Redesigning a nanobody against the DNA damage-inducible protein DinI

The target is the damage-inducible protein DinI, a small bacterial protein of the SOS response to DNA damage. The site studied here poses a mixed chemical problem. Greasy side chains from a strand and a helix, including an aromatic one, lie close to lysines, acids and glutamines. A binder must therefore cover oily surface without stranding polar groups or placing like charges together. Structures and outcomes alike, whether better, worse or unchanged, are computed estimates, not measurements.

Target sequence, DinI: MRIEICIAKEKMTKMPTGAVDALKEELTRRISKRYDDVEVIVKSASNDGLTILRAVDKESAQEFVQETLQNVWETADDWFIH

Starting binder, a nanobody of 119 residues: QVQLVESGGGLVQAGGSLRLSCAASGSIDGVIFMGWYRQAPGKQRELVAAINDFVPPSYADSVKGRFTISRDNAKNTVYLQMNSLKPGDTAVYYCNLKGFDGGRFRTYWGQGTQVTVSS

Here is the predicted structure of the unmutated complex.
């Protein structure tokens, strides 16, 4: 399963050094509890977005990944280290 | 610095509607999460609704189908439309914003607006 997260350029420039890697690590950790062969890609783009590729159970995977990303952002005070 | 000002709270009868507004001052370009929380007396603060640009809006089970979160980017404002209000929705409602500002992750809270639903 490949998960692609697009972050708008304006937001990306405000992210501290290591923030992209921390996000990739936290998402990979949480999603890997349910799915195998998880690859998280974070890239700069014109708009924010989430894309899920190579999922066997597309509807369930999309719902889980969407809920996970929402919770990751909600709890960023807990896992985000500078 | 971002400051959040909530408005639109008040007293309403059960079955009524209210629209809460959260106006943000300052730069919000780095915002990745916007949410409404509520806290009733003697209870923990709970997330009611959340919105961002990555995924569809989310809602607490107790408000699904009755509450709608939205935003107006031109006004830097987040809204909570509350329909079919029940006495159990009585609480102080808080606006919350999370994002990157000045190379740091930042969390901002409003001061809260009281919503009281009478029988």
């Amino acid at each position: 399963m490949r998960i692609e997260i697009c972050i708008a350029k304006e937001k990306m420039t405000k992210m501290p050094t290591g923030a992209v890697d921390a996000l990739k690590e936290e998402l990979t950790r949480r999603i890997s509890k349910r799915y195998d062969d998880v690859e998280v890609i974070v890239k700069s783009a014109s708009n924010d977005g989430l894309t899920i590729l190579r999922a066997v159970d597309k509807e369930s995977a999309q719902e889980f990944v969407q809920e996970t990303l929402q919770n990751v952002w909600e709890t960023a005070d807990d896992w985000f280290i500078h | 610095q971002v400051q959040l000002v909530e408005s639109g709270g008040g007293l309403v009868q059960a079955g009524g509607s209210l629209r809460l507004s959260c106006a943000a001052s300052g730069s919000i370009d780095g915002v990745i999460f916007m949410g409404w929380y509520r806290q009733a007396p003697g209870k923990q603060r709970e997330l009611v609704a959340a919105i961002n640009d990555f995924v569809p809006p989310s809602y607490a089970d107790s408000v699904k189908g009755r509450f709608t979160i939205s935003r107006d980017n031109a006004k830097n404002t987040v809204y909570l439309q509350m329909n079919s209000l029940k006495p159990g929705d009585t609480a102080v409602y808080y606006c919350n914003l999370k994002g990157f500002d000045g190379g740091r992750f930042r969390t901002y809270w409003g001061q809260g607006t009281q919503v009281t639903v009478s029988s």

Numbering runs sequentially along each chain, not by an antibody scheme. In the starting model, the binder's second loop does much of the work. Its Phe54 sits among the target's Ile5, Ile7, Leu69 and Trp73, Asp53 forms a salt bridge with Lys11, and Asn52 and Ser58 hydrogen-bond to Gln70. The first loop lies near Trp73, and the third reaches Met15, Pro16, Asp77 and Phe80. This starting binder is the first reference.

The first design places glutamate in place of Asn52, the second-loop residue that hydrogen-bonds to the target's Gln70. Against the target, this variant is predicted to perform far worse than the reference, which stays unchanged. The model gives no reliable placement for the new side chain, so its contacts cannot be described. The added length and negative charge probably suit this spot poorly.

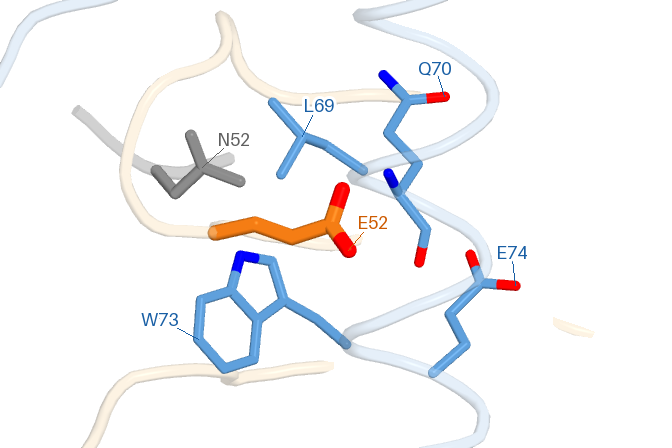
Glutamate in place of Asn52, with the old side chain in gray, the new one in orange and the target's Leu69, Gln70, Trp73 and Glu74 in blue. Here and below, any dashes link polar atoms that lie close in one sampled model; the description keeps to bonds found in a majority of the models.

The second design has glutamate in place of Asp29, a first-loop residue that makes only slight contact with the target's Lys11 and Lys14. The edit probably makes no real difference to affinity, and the reference is kept. Glu29 does form a modelled salt bridge with Lys14. A salt bridge at a surface often adds little, because both charges must give up water to form it.

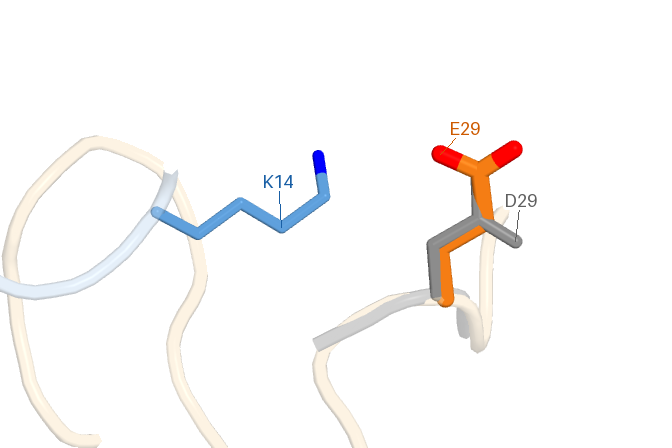
Glutamate in place of Asp29, shown with the target's Lys14.

The third design puts tryptophan in place of Phe54, which rests against the target's Ile5, Ile7, Asp48, Leu69 and Trp73. Following this edit, the binder is predicted to bind the target more strongly, and it becomes the reference. Trp54 keeps contact with Ile7, Asp48, Leu69 and Trp73, adds Lys11 and Gly49, and hydrogen-bonds to the backbone of Cys6. The likely reason is that tryptophan offers a larger aromatic surface plus a polar group that phenylalanine lacks.

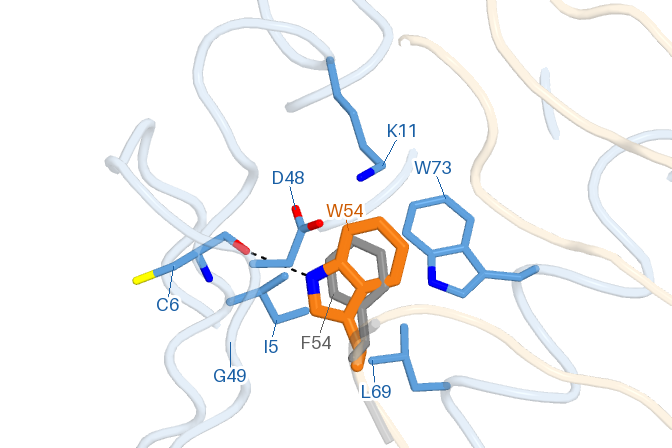
Tryptophan in place of Phe54, shown with the target's Ile5, Cys6, Lys11, Asp48, Gly49, Leu69 and Trp73.

The fourth design carries two edits, glutamine in place of Asn52 and leucine in place of Ser58. Both old residues hydrogen-bond to the target's Gln70. Following the pair, the complex is predicted to be far less stable, and the reference stands. Gln52 and Leu58 still touch Gln70, but neither hydrogen bond remains, which may explain the loss. The two edits cannot be judged separately.

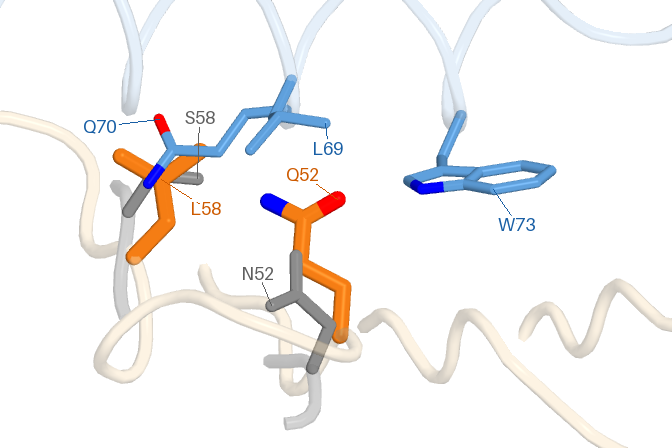
Glutamine in place of Asn52 and leucine in place of Ser58, shown with the target's Leu69, Gln70 and Trp73.

The fifth design has aspartate in place of Ile32, a first-loop residue lying against the target's Trp73. Built from the reference, it is predicted to be the weaker binder, and it is not carried forward. Asp32 still touches Trp73, and the binder's Ala50 and Lys98 gain hydrogen bonds to Gln70 and to the backbone of Glu74. A charged group is probably a poor substitute for a greasy one beside an aromatic ring.

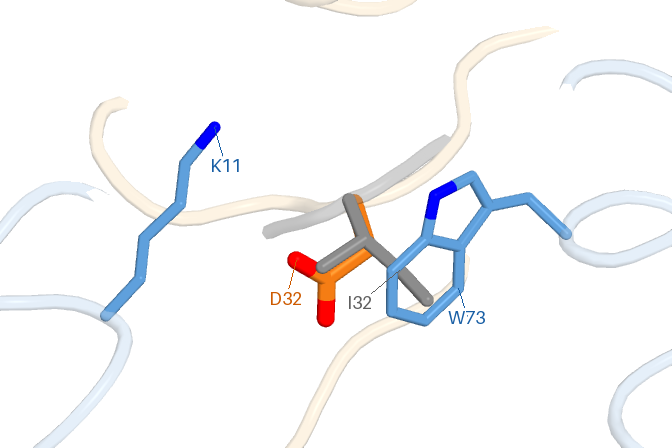
Aspartate in place of Ile32, shown with the target's Lys11 and Trp73.

The sixth design combines leucine in place of Asp53 with asparagine in place of Val55. Asp53 pairs with the target's Lys11, though it also lies near the like-charged Asp48, while Val55 touches Gln66, Leu69 and Gln70. The double variant probably binds the target much worse, so the reference remains. Neither new side chain is placed reliably. Loss of the charge facing Lys11 may contribute, but the edits are not separated.

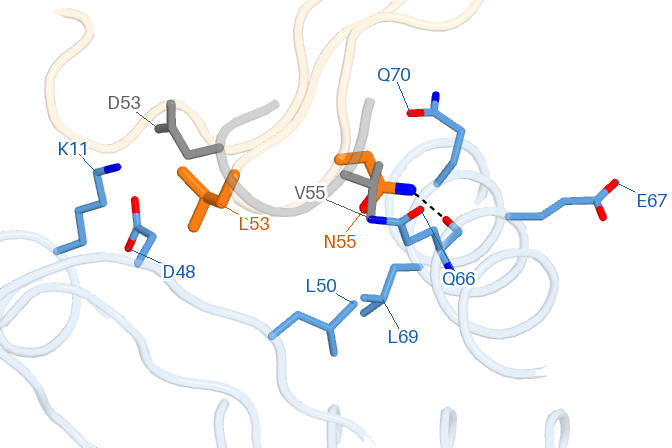
Leucine in place of Asp53 and asparagine in place of Val55, shown with target residues including Lys11, Asp48, Gln66, Leu69 and Gln70.

The seventh design puts isoleucine in place of Phe105, a third-loop residue against the target's Ala76, Asp77 and Phe80. It is predicted to perform on par with the reference, which is retained. Ile105 keeps Ala76 and Phe80 but leaves Asp77, and the binder's Tyr37 gains a hydrogen bond to Glu74. Isoleucine is also greasy, which probably preserves most of what phenylalanine offers here.

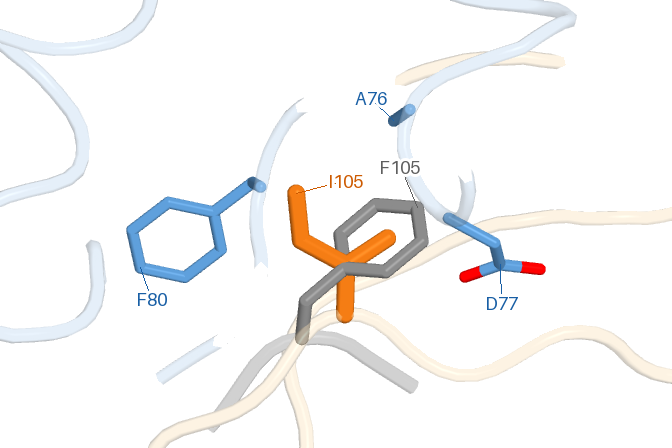
Isoleucine in place of Phe105, shown with the target's Ala76, Asp77 and Phe80.

The eighth design returns to Ile32, which touches the target's Trp73, and places lysine there. The edit probably brings a large loss in affinity, and the reference stays. Lys32 holds no lasting contact with the target, and Asp53 no longer touches Asp48. As with aspartate, a charge appears unsuited to this greasy position.

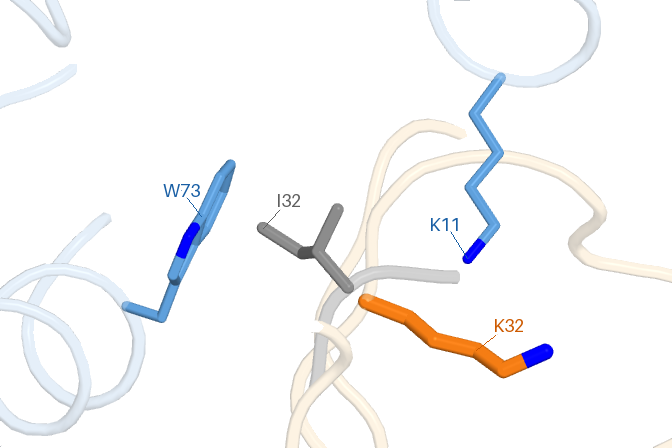
Lysine in place of Ile32, shown with the target's Lys11 and Trp73.

The ninth design has threonine in place of Val55, which touches the target's Gln66, Leu69 and Gln70. Following this edit, the binder is predicted to bind more strongly, and it becomes the reference. Thr55 keeps Gln66 and Leu69, while the binder's Asn52 now touches Trp73. These contacts only partly explain the gain. Threonine matches valine in size, and its hydroxyl may suit the polar surroundings better.

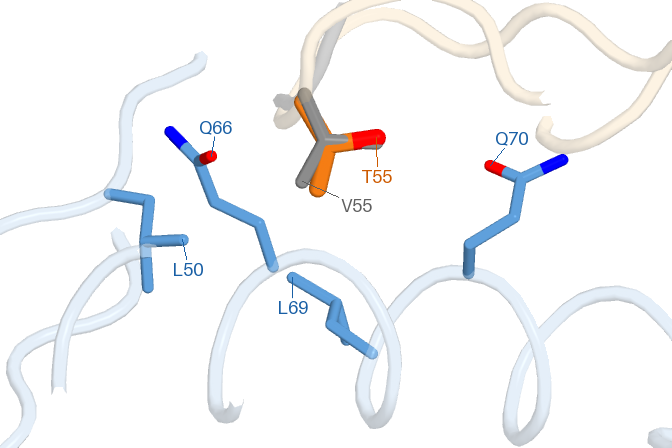
Threonine in place of Val55, shown with the target's Leu50, Gln66, Leu69 and Gln70.

The tenth design tests leucine in place of Trp54, which hydrogen-bonds to the backbone of the target's Cys6 and touches Ile7, Asp48, Gly49, Leu69 and Trp73. Following the edit, the complex is predicted to be far less stable, and the reference holds. Leu54 still reaches most of these residues, and Ile5 as well, but the hydrogen bond is gone. Leucine is also smaller and not aromatic, so it probably fills the site less well.

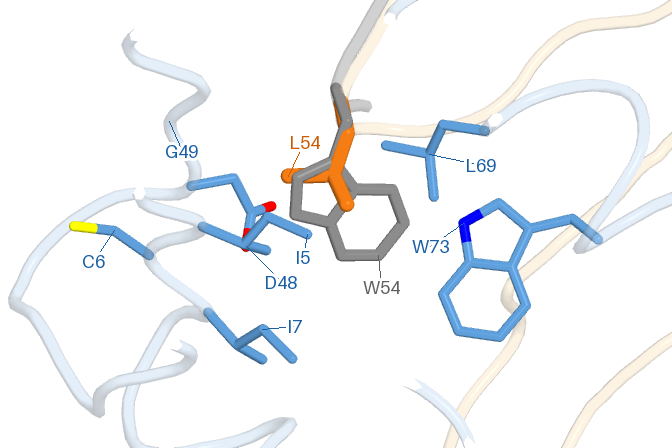
Leucine in place of Trp54, shown with target residues including Cys6, Ile7, Asp48, Leu69 and Trp73.

The eleventh design puts tyrosine in place of Asp29, which lies against the target's Lys14. Relative to the reference, it is predicted to be neither stronger nor weaker, and it is not adopted. Tyr29 touches Lys14 as well, and the backbone of the binder's Val31 regains a hydrogen bond to Lys11. This edge position probably contributes little, whatever the side chain's charge.

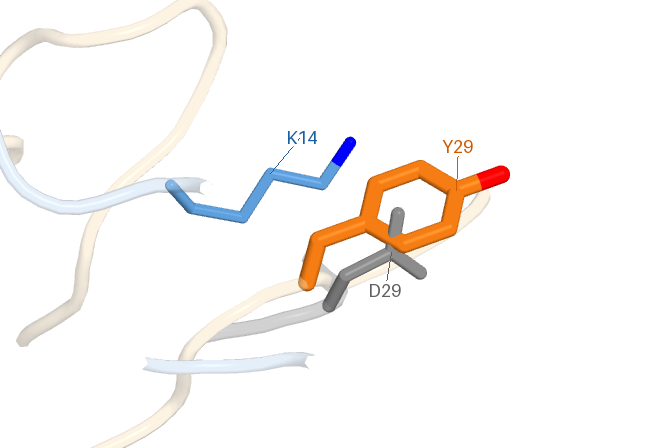
Tyrosine in place of Asp29, shown with the target's Lys14.

The twelfth design has isoleucine in place of Trp54, again replacing the residue bonded to the backbone of the target's Cys6 and resting on Leu69 and Trp73. This variant probably binds much worse, and the reference is unchanged. Ile54 touches Asp48, Gly49, Leu50 and Leu69, but loses Ile7, Trp73 and the hydrogen bond. Greasiness without tryptophan's size and polar group seems insufficient.

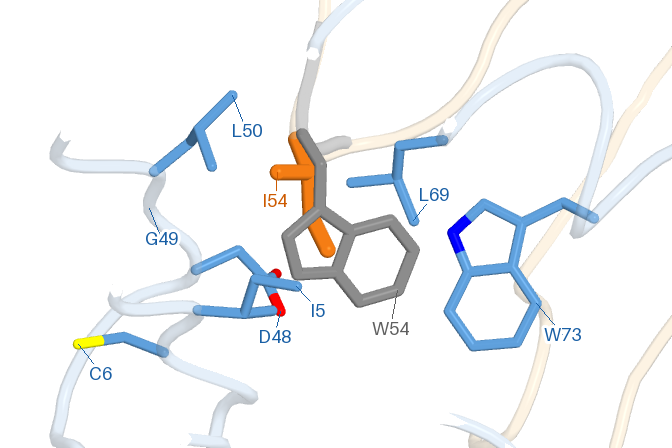
Isoleucine in place of Trp54, shown with target residues including Cys6, Asp48, Gly49, Leu69 and Trp73.

The thirteenth design places threonine in place of Phe100, a third-loop residue against the target's Met15, Pro16 and Phe80. It is predicted to perform about as well as the reference, which is kept. Thr100 touches only Lys14. Elsewhere, the binder's Phe105 reaches Met15 and Arg104 reaches His82, and these shifts may offset the lost aromatic surface.

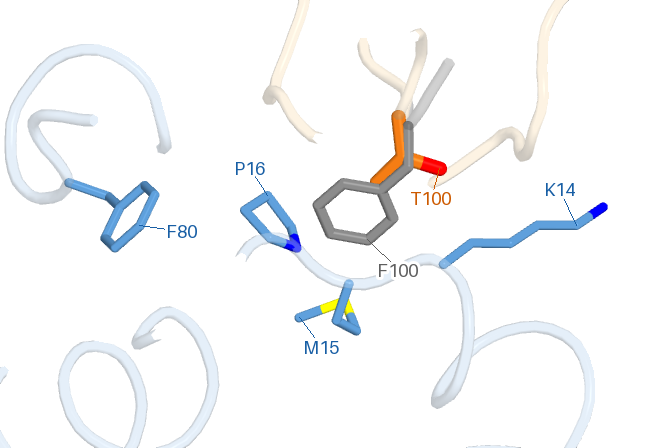
Threonine in place of Phe100, shown with the target's Lys14, Met15, Pro16 and Phe80.

The fourteenth design has leucine in place of Ile51, a second-loop residue with no lasting contact with the target. The edit probably makes no real difference to affinity, and the reference remains. Leu51 only grazes Gln70. Exchanging two greasy residues of equal size away from the target is a mild change.

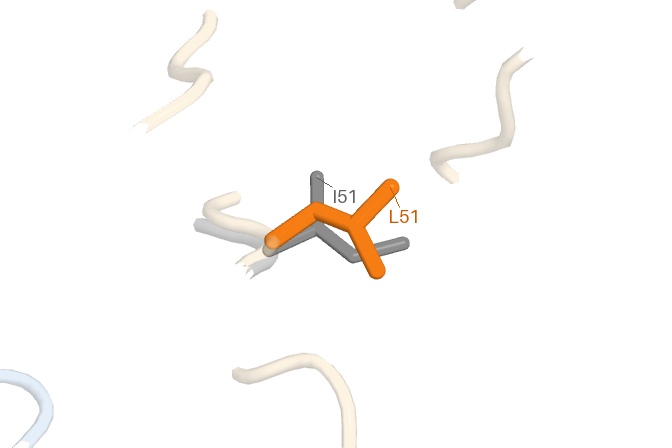
Leucine in place of Ile51, with no target residue close enough to be drawn.

The fifteenth design pairs valine in place of Gly30 with tyrosine in place of Phe105. Gly30 only skims the target's Lys11, while Phe105 touches Ala76, Asp77, Phe80 and His82. Following both edits, the binder is predicted to bind more strongly, and it becomes the reference. Val30 now lies against Lys11 and Lys14, and Tyr105 hydrogen-bonds to the backbone of Trp73. Lys98 loses its salt bridge with Asp77. The added side chain and the new hydroxyl may both help, but their shares are unknown.

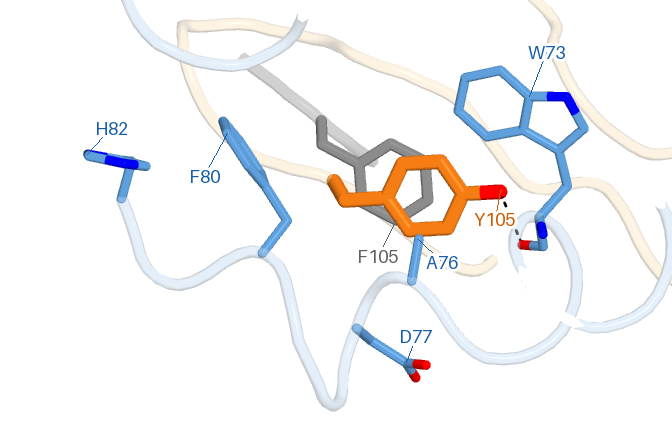
Tyrosine in place of Phe105, shown with the target's Trp73, Ala76, Asp77, Phe80 and His82.

The sixteenth design puts glycine in place of Asn52, which now has only light contact with the target's Gln70 and Trp73. Following the edit, the complex is predicted to be far less stable, and the reference stays. Gly52 makes no lasting contact, and Ser58 no longer rests against Gln70. The lost contacts look too small for so large a drop; glycine's added backbone flexibility may contribute.

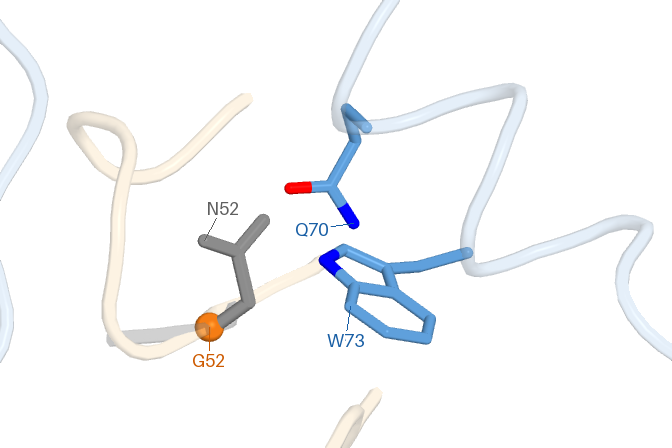
Glycine in place of Asn52, shown with the target's Gln70 and Trp73.

The seventeenth design has serine in place of Pro56, which lies against the target's Gln66. Built from the reference, it is predicted to be neither stronger nor weaker, and the reference is retained. Ser56 hydrogen-bonds to Gln66 through both backbone and side chain. That polar gain may simply replace the contact proline already provides.

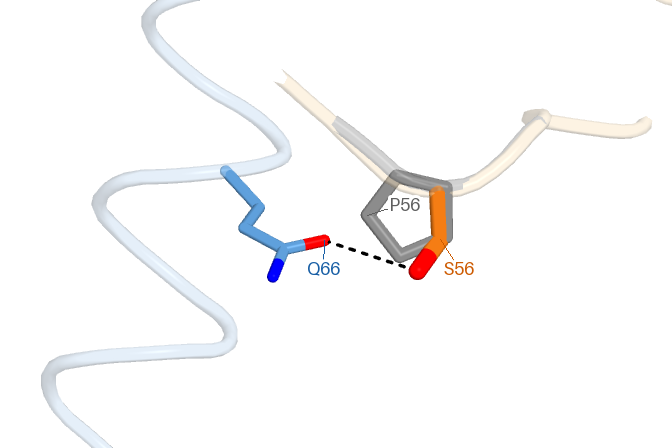
Serine in place of Pro56, shown with the target's Gln66.

The overall best is therefore the fifteenth design, which carries Val30, Trp54, Thr55 and Tyr105. It is predicted to be far better than the starting binder, with a confidently modelled interface.

Final binder: QVQLVESGGGLVQAGGSLRLSCAASGSIDVVIFMGWYRQAPGKQRELVAAINDWTPPSYADSVKGRFTISRDNAKNTVYLQMNSLKPGDTAVYYCNLKGFDGGRYRTYWGQGTQVTVSS

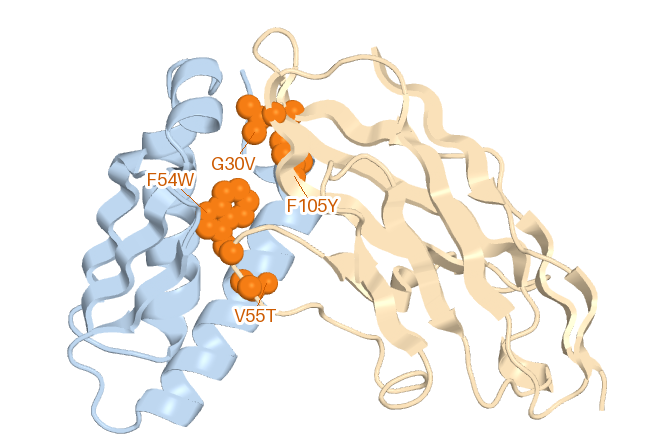
The whole final complex, with the target in pale blue, the binder in pale orange and the side chains that differ from the start as orange spheres.

Taken together, the predictions favor a binder that fills the greasy patch around the target's Leu69 and Trp73 while meeting the polar groups at its rim. Position 54 carries much of this and calls for tryptophan: phenylalanine is weaker, and leucine and isoleucine are far weaker. Position 32 favors a greasy side chain against Trp73, and both charges tried there are unfavorable. Position 52 favors asparagine, since glutamate and glycine each cost a great deal, and glutamine fails alongside Leu58. Position 55 favors threonine over valine.

Other lessons are less certain. Asp53 is best kept facing Lys11, though its loss was tested only together with Asn55. Val30 and Tyr105 help as a pair, and isoleucine at 105 matched the earlier phenylalanine. Positions 29, 51, 56 and 100 tolerate the changes tried, so they offer room for variation but little evident gain. What to avoid is charge against Trp73, a smaller side chain at position 54, and disturbance of Asn52.